The starting design is an antibody Fv that lies across a largely helical surface of its target, a RapH N-terminal domain-containing protein from Bacillus altitudinis.

Target: MASIPSPVVAIKINEWYKHIKRFNVKEAQKLREEVRKEINVMEEDEQAVLYFQLMEFRHQLMTDYVQPSKEPLEKSDYLKAIEGQGKKMSAIILF

Starting design: VH: QVQLQQSDAELVKPGASVKISCKASGYNVNIYEYHWVKQKPEQGLEWIGYINPLLGLKKYNEKFKGKATLTADKSSSTAYMQLNSLTSEDSAVYFCKMQTPYYWGQGTTLTVSS VL: DIVMTQSQKFMSTSLGNRVSVTCKASQNVEYFFAWFQQKPGQSPKTLIYSASKRYSGVPDRFTGSGSGTDFTLTINNVQSEDLAEYFCQQVDDLPETFGGGTKLEIK

Predicted starting complex, target first:
Amino acid sequence: MASIPSPVVAIKINEWYKHIKRFNVKEAQKLREEVRKEINVMEEDEQAVLYFQLMEFRHQLMTDYVQPSKEPLEKSDYLKAIEGQGKKMSAIILF
Amino acid sequence: QVQLQQSDAELVKPGASVKISCKASGYNVNIYEYHWVKQKPEQGLEWIGYINPLLGLKKYNEKFKGKATLTADKSSSTAYMQLNSLTSEDSAVYFCKMQTPYYWGQGTTLTVSS
Amino acid sequence: DIVMTQSQKFMSTSLGNRVSVTCKASQNVEYFFAWFQQKPGQSPKTLIYSASKRYSGVPDRFTGSGSGTDFTLTINNVQSEDLAEYFCQQVDDLPETFGGGTKLEIK
């Protein structure tokens, strides 16, 4: 298969989340970079991109917890981005 | 379908700064990465960096750190690139593009002339 | 930085012929690779993404092949509108890098 189907990328995002929840920072960072590259070459799928963005937000929350930054991310930016996608995407934002 | 509309060509003097805009039209355009590319005649294409407007995340080609500053305004769906301390070496066509989906802006020609 | 090399700067062909544009990466980039077409005075246009997938609206006479370090764009049945410059790009590692381009001329 020359390109990655978007459901396969979504499964890798699930694996990324498992490491975020456990604070496995090195493995989470490795998967983050892999997923970002795959998002750039997968078939077009807005829902997969939204899921990637939600997981990027969760990754930054993990990073801020380990090494706090001056300007932490705000949840409202995610909510605004997904409000046009309906209520199901808002439910994905579970922290 | 997305369209990327860049600001008009600029003629500026050395030492000045310029801010090039890239307005995206379309649904949920703030969730995509916006990349910037420099094209000089005879030197090909150089990647400058990208911005993730939703999170404000940025990455720069080391060659352009200090030269380029990437920003975005989510409310207007516009990405910006500011180029500082301009010299004749900065004269080029600058493109914005989305990495996925693959859309290119029309380009902005910058001419730095004394 | 990953160096992308297009060894031929210029290629000439006749209408209806088959041409191949090559690109080498200085390290394995897997399938994180794309081809672009740029006609004079225009912005680049994506032809191939993921090494071998045609982008929407691209004629099927354009095919991409290869993976890893060696990539080929093949244009079958060359048409007059194929007069353009062709660039490769890797998107495996930052900074993203482009090949130097191959100008296709039609005799």

Every structure and binding outcome here is computed; none was measured. H: and L: mark the binder's heavy and light chains, each numbered sequentially, and target residues have no prefix.

CDR-H1 rests on V49 and L50, while H:E33 and H:Y50 meet R36. CDR-H2 covers Q53 and Y78, CDR-H3 lies along N40, and the light chain touches K37 and V41. Each step edits the parent, the best design so far.

With H:N28→T/H:I31→L/H:K58→T, the binder is expected to bind more tightly. In CDR-H1, H:N28 hydrogen-bonds to E46, whereas threonine rests against E46 and bonds to E44. H:L31 keeps the isoleucine's contacts with V49, L50 and Q53 and also reaches Q85. Position H:58 makes no lasting contact either way, and the light chain loses some contacts near the target's N-terminus. A better fit of CDR-H1 is plausible, though no single edit can take the credit. All three carry forward.

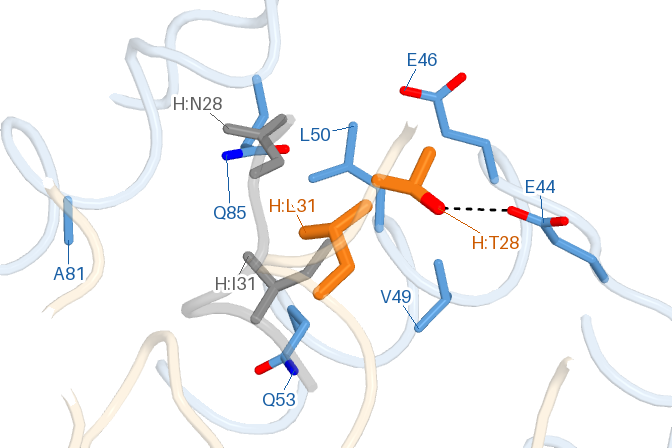
H:I31→L and H:N28→T near E44, E46, V49 and L50, with old side chains gray, new ones orange and target residues blue. Here and below, any dashes link polar atoms that lie close in one sampled model; the discussion ignores those that don't recur across predictions.

Against the target, the H:Q99→P variant is predicted to perform better than the parent. Both residues sit against N40, so the contacts do not explain the gain. Proline restricts the backbone and may hold CDR-H3 in a suitable shape. The edit is kept.

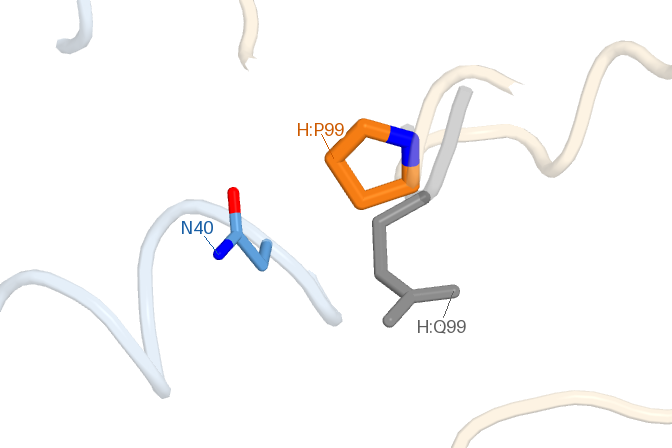
H:Q99→P beside N40.

With H:E33→M, modelled binding weakens sharply. This CDR-H1 glutamate forms a salt bridge with R36 and a hydrogen bond to N40. Methionine gives up both and leans on F52. Nonpolar packing apparently cannot replace a charged partner for the arginine, and H:E33 stays.

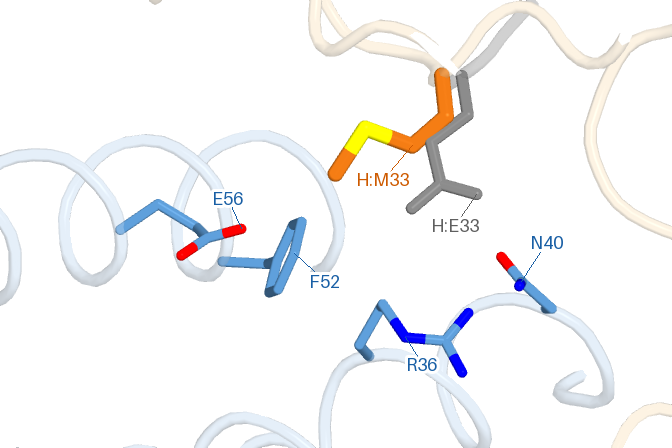
H:E33→M with R36, N40 and F52.

Introducing H:Y50→Q is predicted to lower binding greatly. The CDR-H2 tyrosine lies against R36, and aromatic rings make good partners for arginine's flat, charged end. Losing the ring may be the cause, but the variant cannot be placed reliably on the target, so its contacts are unknown. The parent stands.

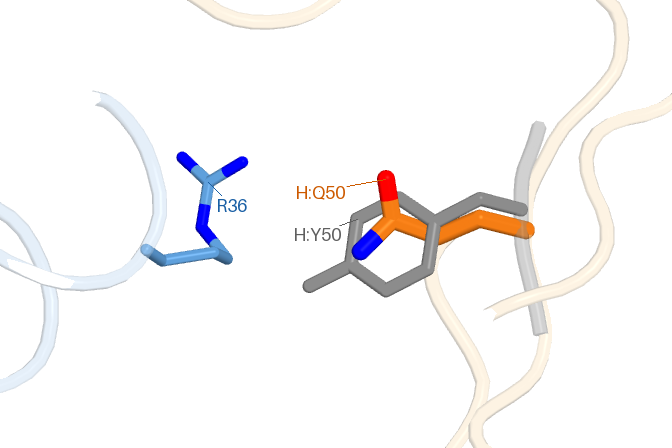
H:Y50→Q beside R36.

For the L:E30→R variant, the computed strength of binding grows. The CDR-L1 glutamate has no stable partner, whereas arginine forms a salt bridge with E34. That attraction seems to outweigh the like charge of nearby K37. Elsewhere, H:Y50 gains a hydrogen bond to R36, and H:Y102 gains one to the N40 backbone. This variant becomes the parent.

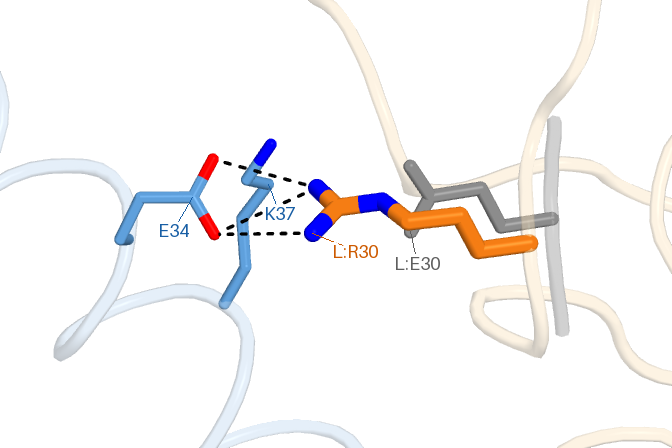
L:E30→R with E34 and K37.

Relative to the parent, H:P99→N weakens the predicted association. Asparagine still touches N40 and adds a hydrogen bond to it, but CDR-H1 rearranges its contacts: H:T28 loses E44, and H:Y32 loses I39 and the D45 backbone. Proline's rigidity may be worth more than the added bond, and H:P99 remains.

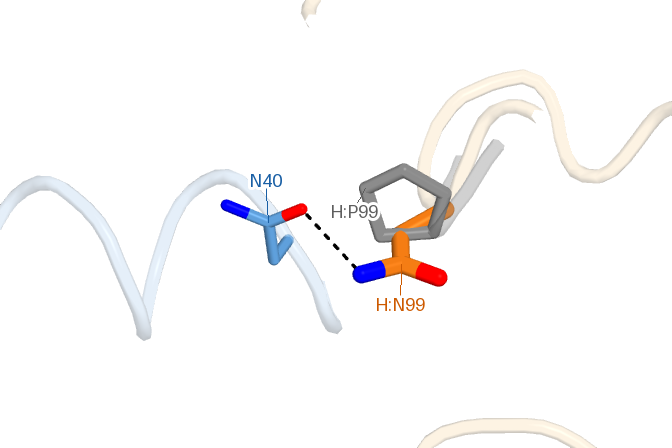
H:P99→N beside N40.

With H:N30→S/L:R30→K/L:Y49→V, the binder is expected to bind far less tightly. Lysine stays close to the positive K37 but lacks the salt bridge to E34. The smaller serine in CDR-H1 loses a glancing contact with Q85, and the framework valine no longer brushes V41, M42 or E43. Uncompensated repulsion may contribute, but this step cannot separate the edits. None is kept.

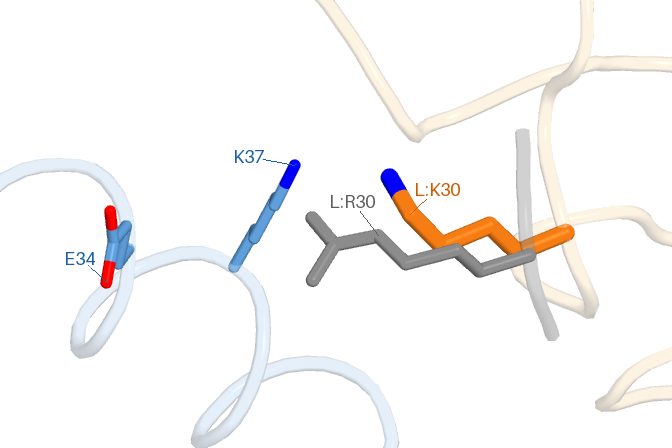
L:R30→K with E34 and K37.

The H:T28→Y variant is predicted to perform worse against the target than the parent. Tyrosine spreads over E46, Q85 and M89 but lacks threonine's hydrogen bond to E44. H:Y32 bonds to E44 instead, while losing I39 and the D45 backbone. The ring's extra surface apparently does not repay these changes, so threonine stays.

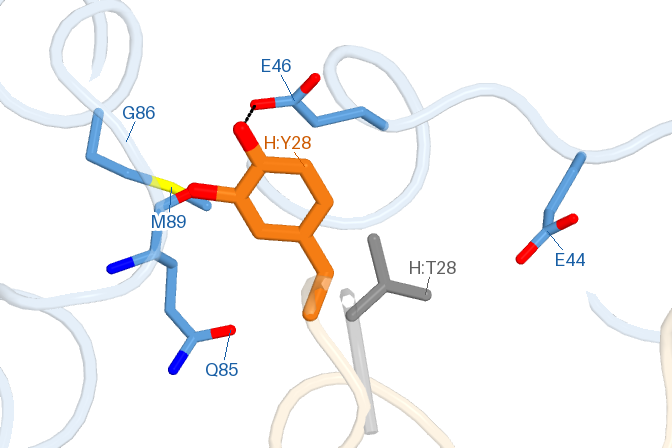
H:T28→Y among E44, E46, Q85 and M89.

With H:L55→R/L:F32→L/L:Y49→R, predicted binding weakens greatly. In CDR-H2, H:L55 nestles against E56, F57 and Y78, while arginine reaches toward Q60 and L73, forms a salt bridge with D64 and bonds to S69 and the E71 backbone. L:L32 retains the phenylalanine's contacts with K37, E38 and V41. L:R49 turns a faint contact into packing on M42 and E43 and a bond to the M42 backbone. However, the whole binder shifts, and H:L31 leaves V49 and L50. That displacement may cost more than the new bonds provide, though no one edit can be blamed. All are discarded.

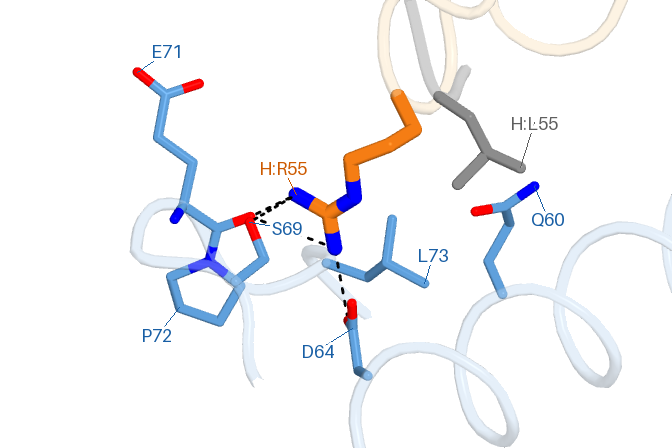
H:L55→R near Q60, D64, S69 and L73, with the parent laid onto the new pose.

Introducing H:Y27→N/H:T28→N/H:P99→S is expected to lower binding. Position H:27 loses its slight touch on E44. H:N28 bonds to E46 and Q85 but not E44, and H:S99 adds a bond to N40. Meanwhile H:L31 loses V49, and H:Y32 loses packing on I39 and E44. The loss fits a preference for H:T28 and H:P99 without isolating either. The parent is retained.

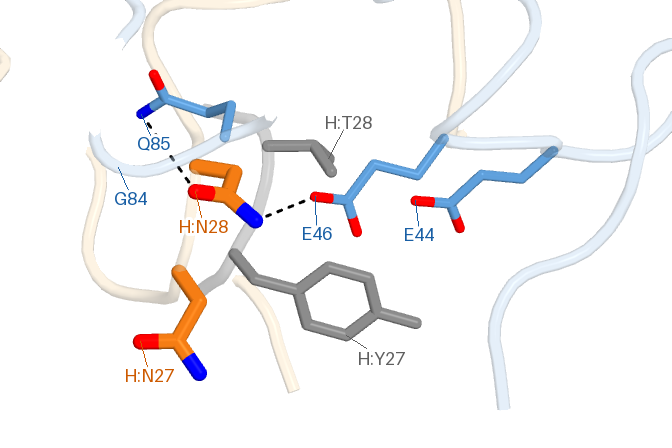
H:T28→N and H:Y27→N near E44, E46, G84 and Q85.

For the H:T28→I/H:L31→I/H:P99→Q variant, the modelled strength of binding shrinks. H:I28 has no hydroxyl to offer E44 and makes no lasting contact. The other edits restore starting residues: H:I31 keeps V49 and L50 but misses Q85, and H:Q99 still meets N40. Proline has already outperformed glutamine on its own, so its removal probably contributes. These edits are dropped.

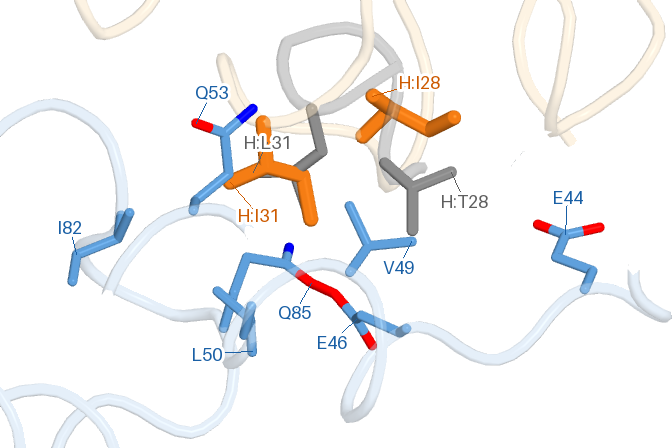
H:L31→I and H:T28→I near E44, V49, L50 and Q85.

Relative to the parent, H:L31→Y greatly weakens the computed association. Leucine fits against V49, L50 and Q85, with its backbone bonded to Q53. Tyrosine may be too bulky for this site, although the variant has no dependable placement to confirm it. Leucine stays.

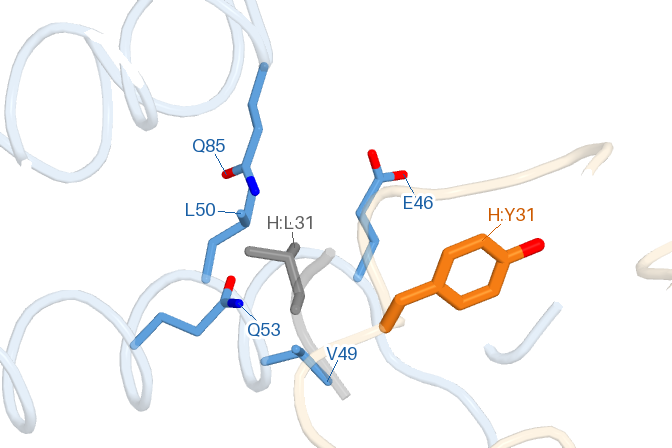
H:L31→Y with V49, L50, Q53 and Q85.

With H:P101→H, the binder is expected to bind less tightly. This CDR-H3 proline only grazes E44, and histidine only grazes M42 and E44. The neighboring H:T100 loses its bond to the M42 backbone, which suggests an effect on loop shape. The edit is not kept.

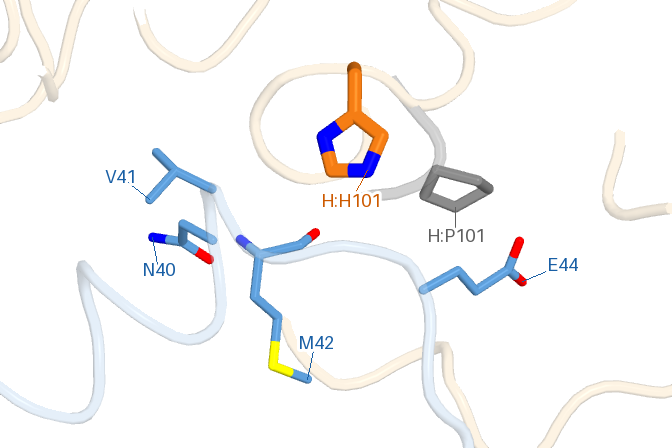
H:P101→H near M42 and E44, with the parent laid onto the new pose.

Against the target, the H:L57→I variant is predicted to perform about on par with the parent. Either isomer rests on Q60 from CDR-H2, so branching seems to matter little here. CDR-H3 loses bonds to the N40 and M42 backbone, a change the outcome does not reflect. With no clear gain, H:L57 remains.

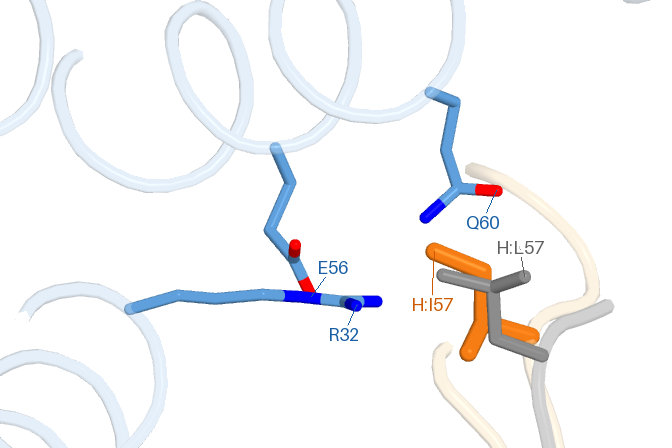
H:L57→I with R32, E56 and Q60.

With L:S50→D, modelled binding weakens severely. The CDR-L2 serine hydrogen-bonds to the V41 backbone. Aspartate's charged side chain cannot donate such a bond and may be repelled by this acidic stretch of the target. The variant's placement is too uncertain to check either idea, and the edit is rejected.

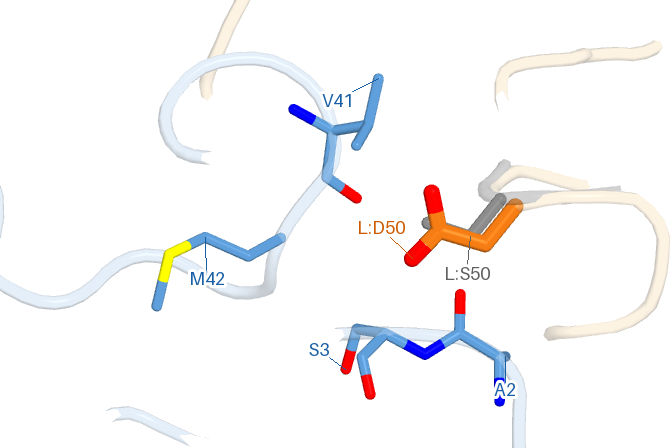
L:S50→D near A2, S3, V41 and M42, with the variant laid onto the parent's pose.

The best design overall carries H:N28→T/H:I31→L/H:K58→T/H:Q99→P/L:E30→R. It is predicted to bind far better than the start, with moderate confidence in the modelled interface.

Final design: VH: QVQLQQSDAELVKPGASVKISCKASGYTVNLYEYHWVKQKPEQGLEWIGYINPLLGLTKYNEKFKGKATLTADKSSSTAYMQLNSLTSEDSAVYFCKMPTPYYWGQGTTLTVSS VL: DIVMTQSQKFMSTSLGNRVSVTCKASQNVRYFFAWFQQKPGQSPKTLIYSASKRYSGVPDRFTGSGSGTDFTLTINNVQSEDLAEYFCQQVDDLPETFGGGTKLEIK

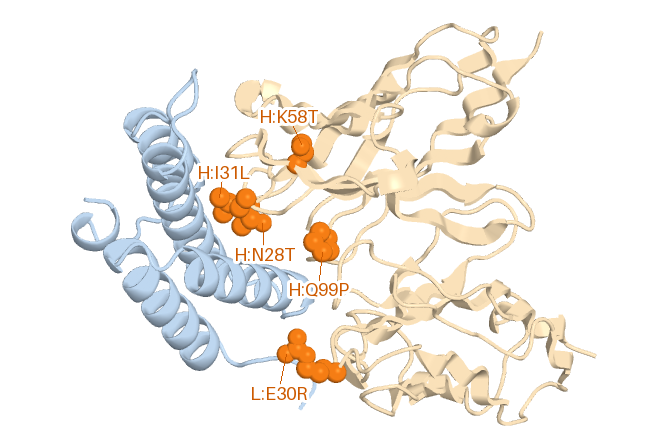
The final complex, with the target pale blue, the binder pale orange and side chains that differ from the start as orange spheres.

For this target, the predictions favor an acid at H:33 and an aromatic ring at H:50 to engage R36, with arginine at L:30 to reach E34. They favor a medium-sized aliphatic side chain at H:31 against V49 and L50, and small hydroxyl-bearing residues at H:28 and L:50 for E44 and the V41 backbone. Prolines are preferred at H:99 and H:101, probably shaping the loop that bonds to the backbone from N40 to M42. Nonpolar packing by H:L54, H:L55 and L:F32 rounds out the interface, though none is tested alone, and H:57 accepts leucine or isoleucine.

The predictions disfavor removing R36's partners, placing tyrosine at H:28 or H:31, and putting an acid at L:50. They also caution against adding hydrogen bonds or salt bridges at the cost of CDR-H1's existing fit.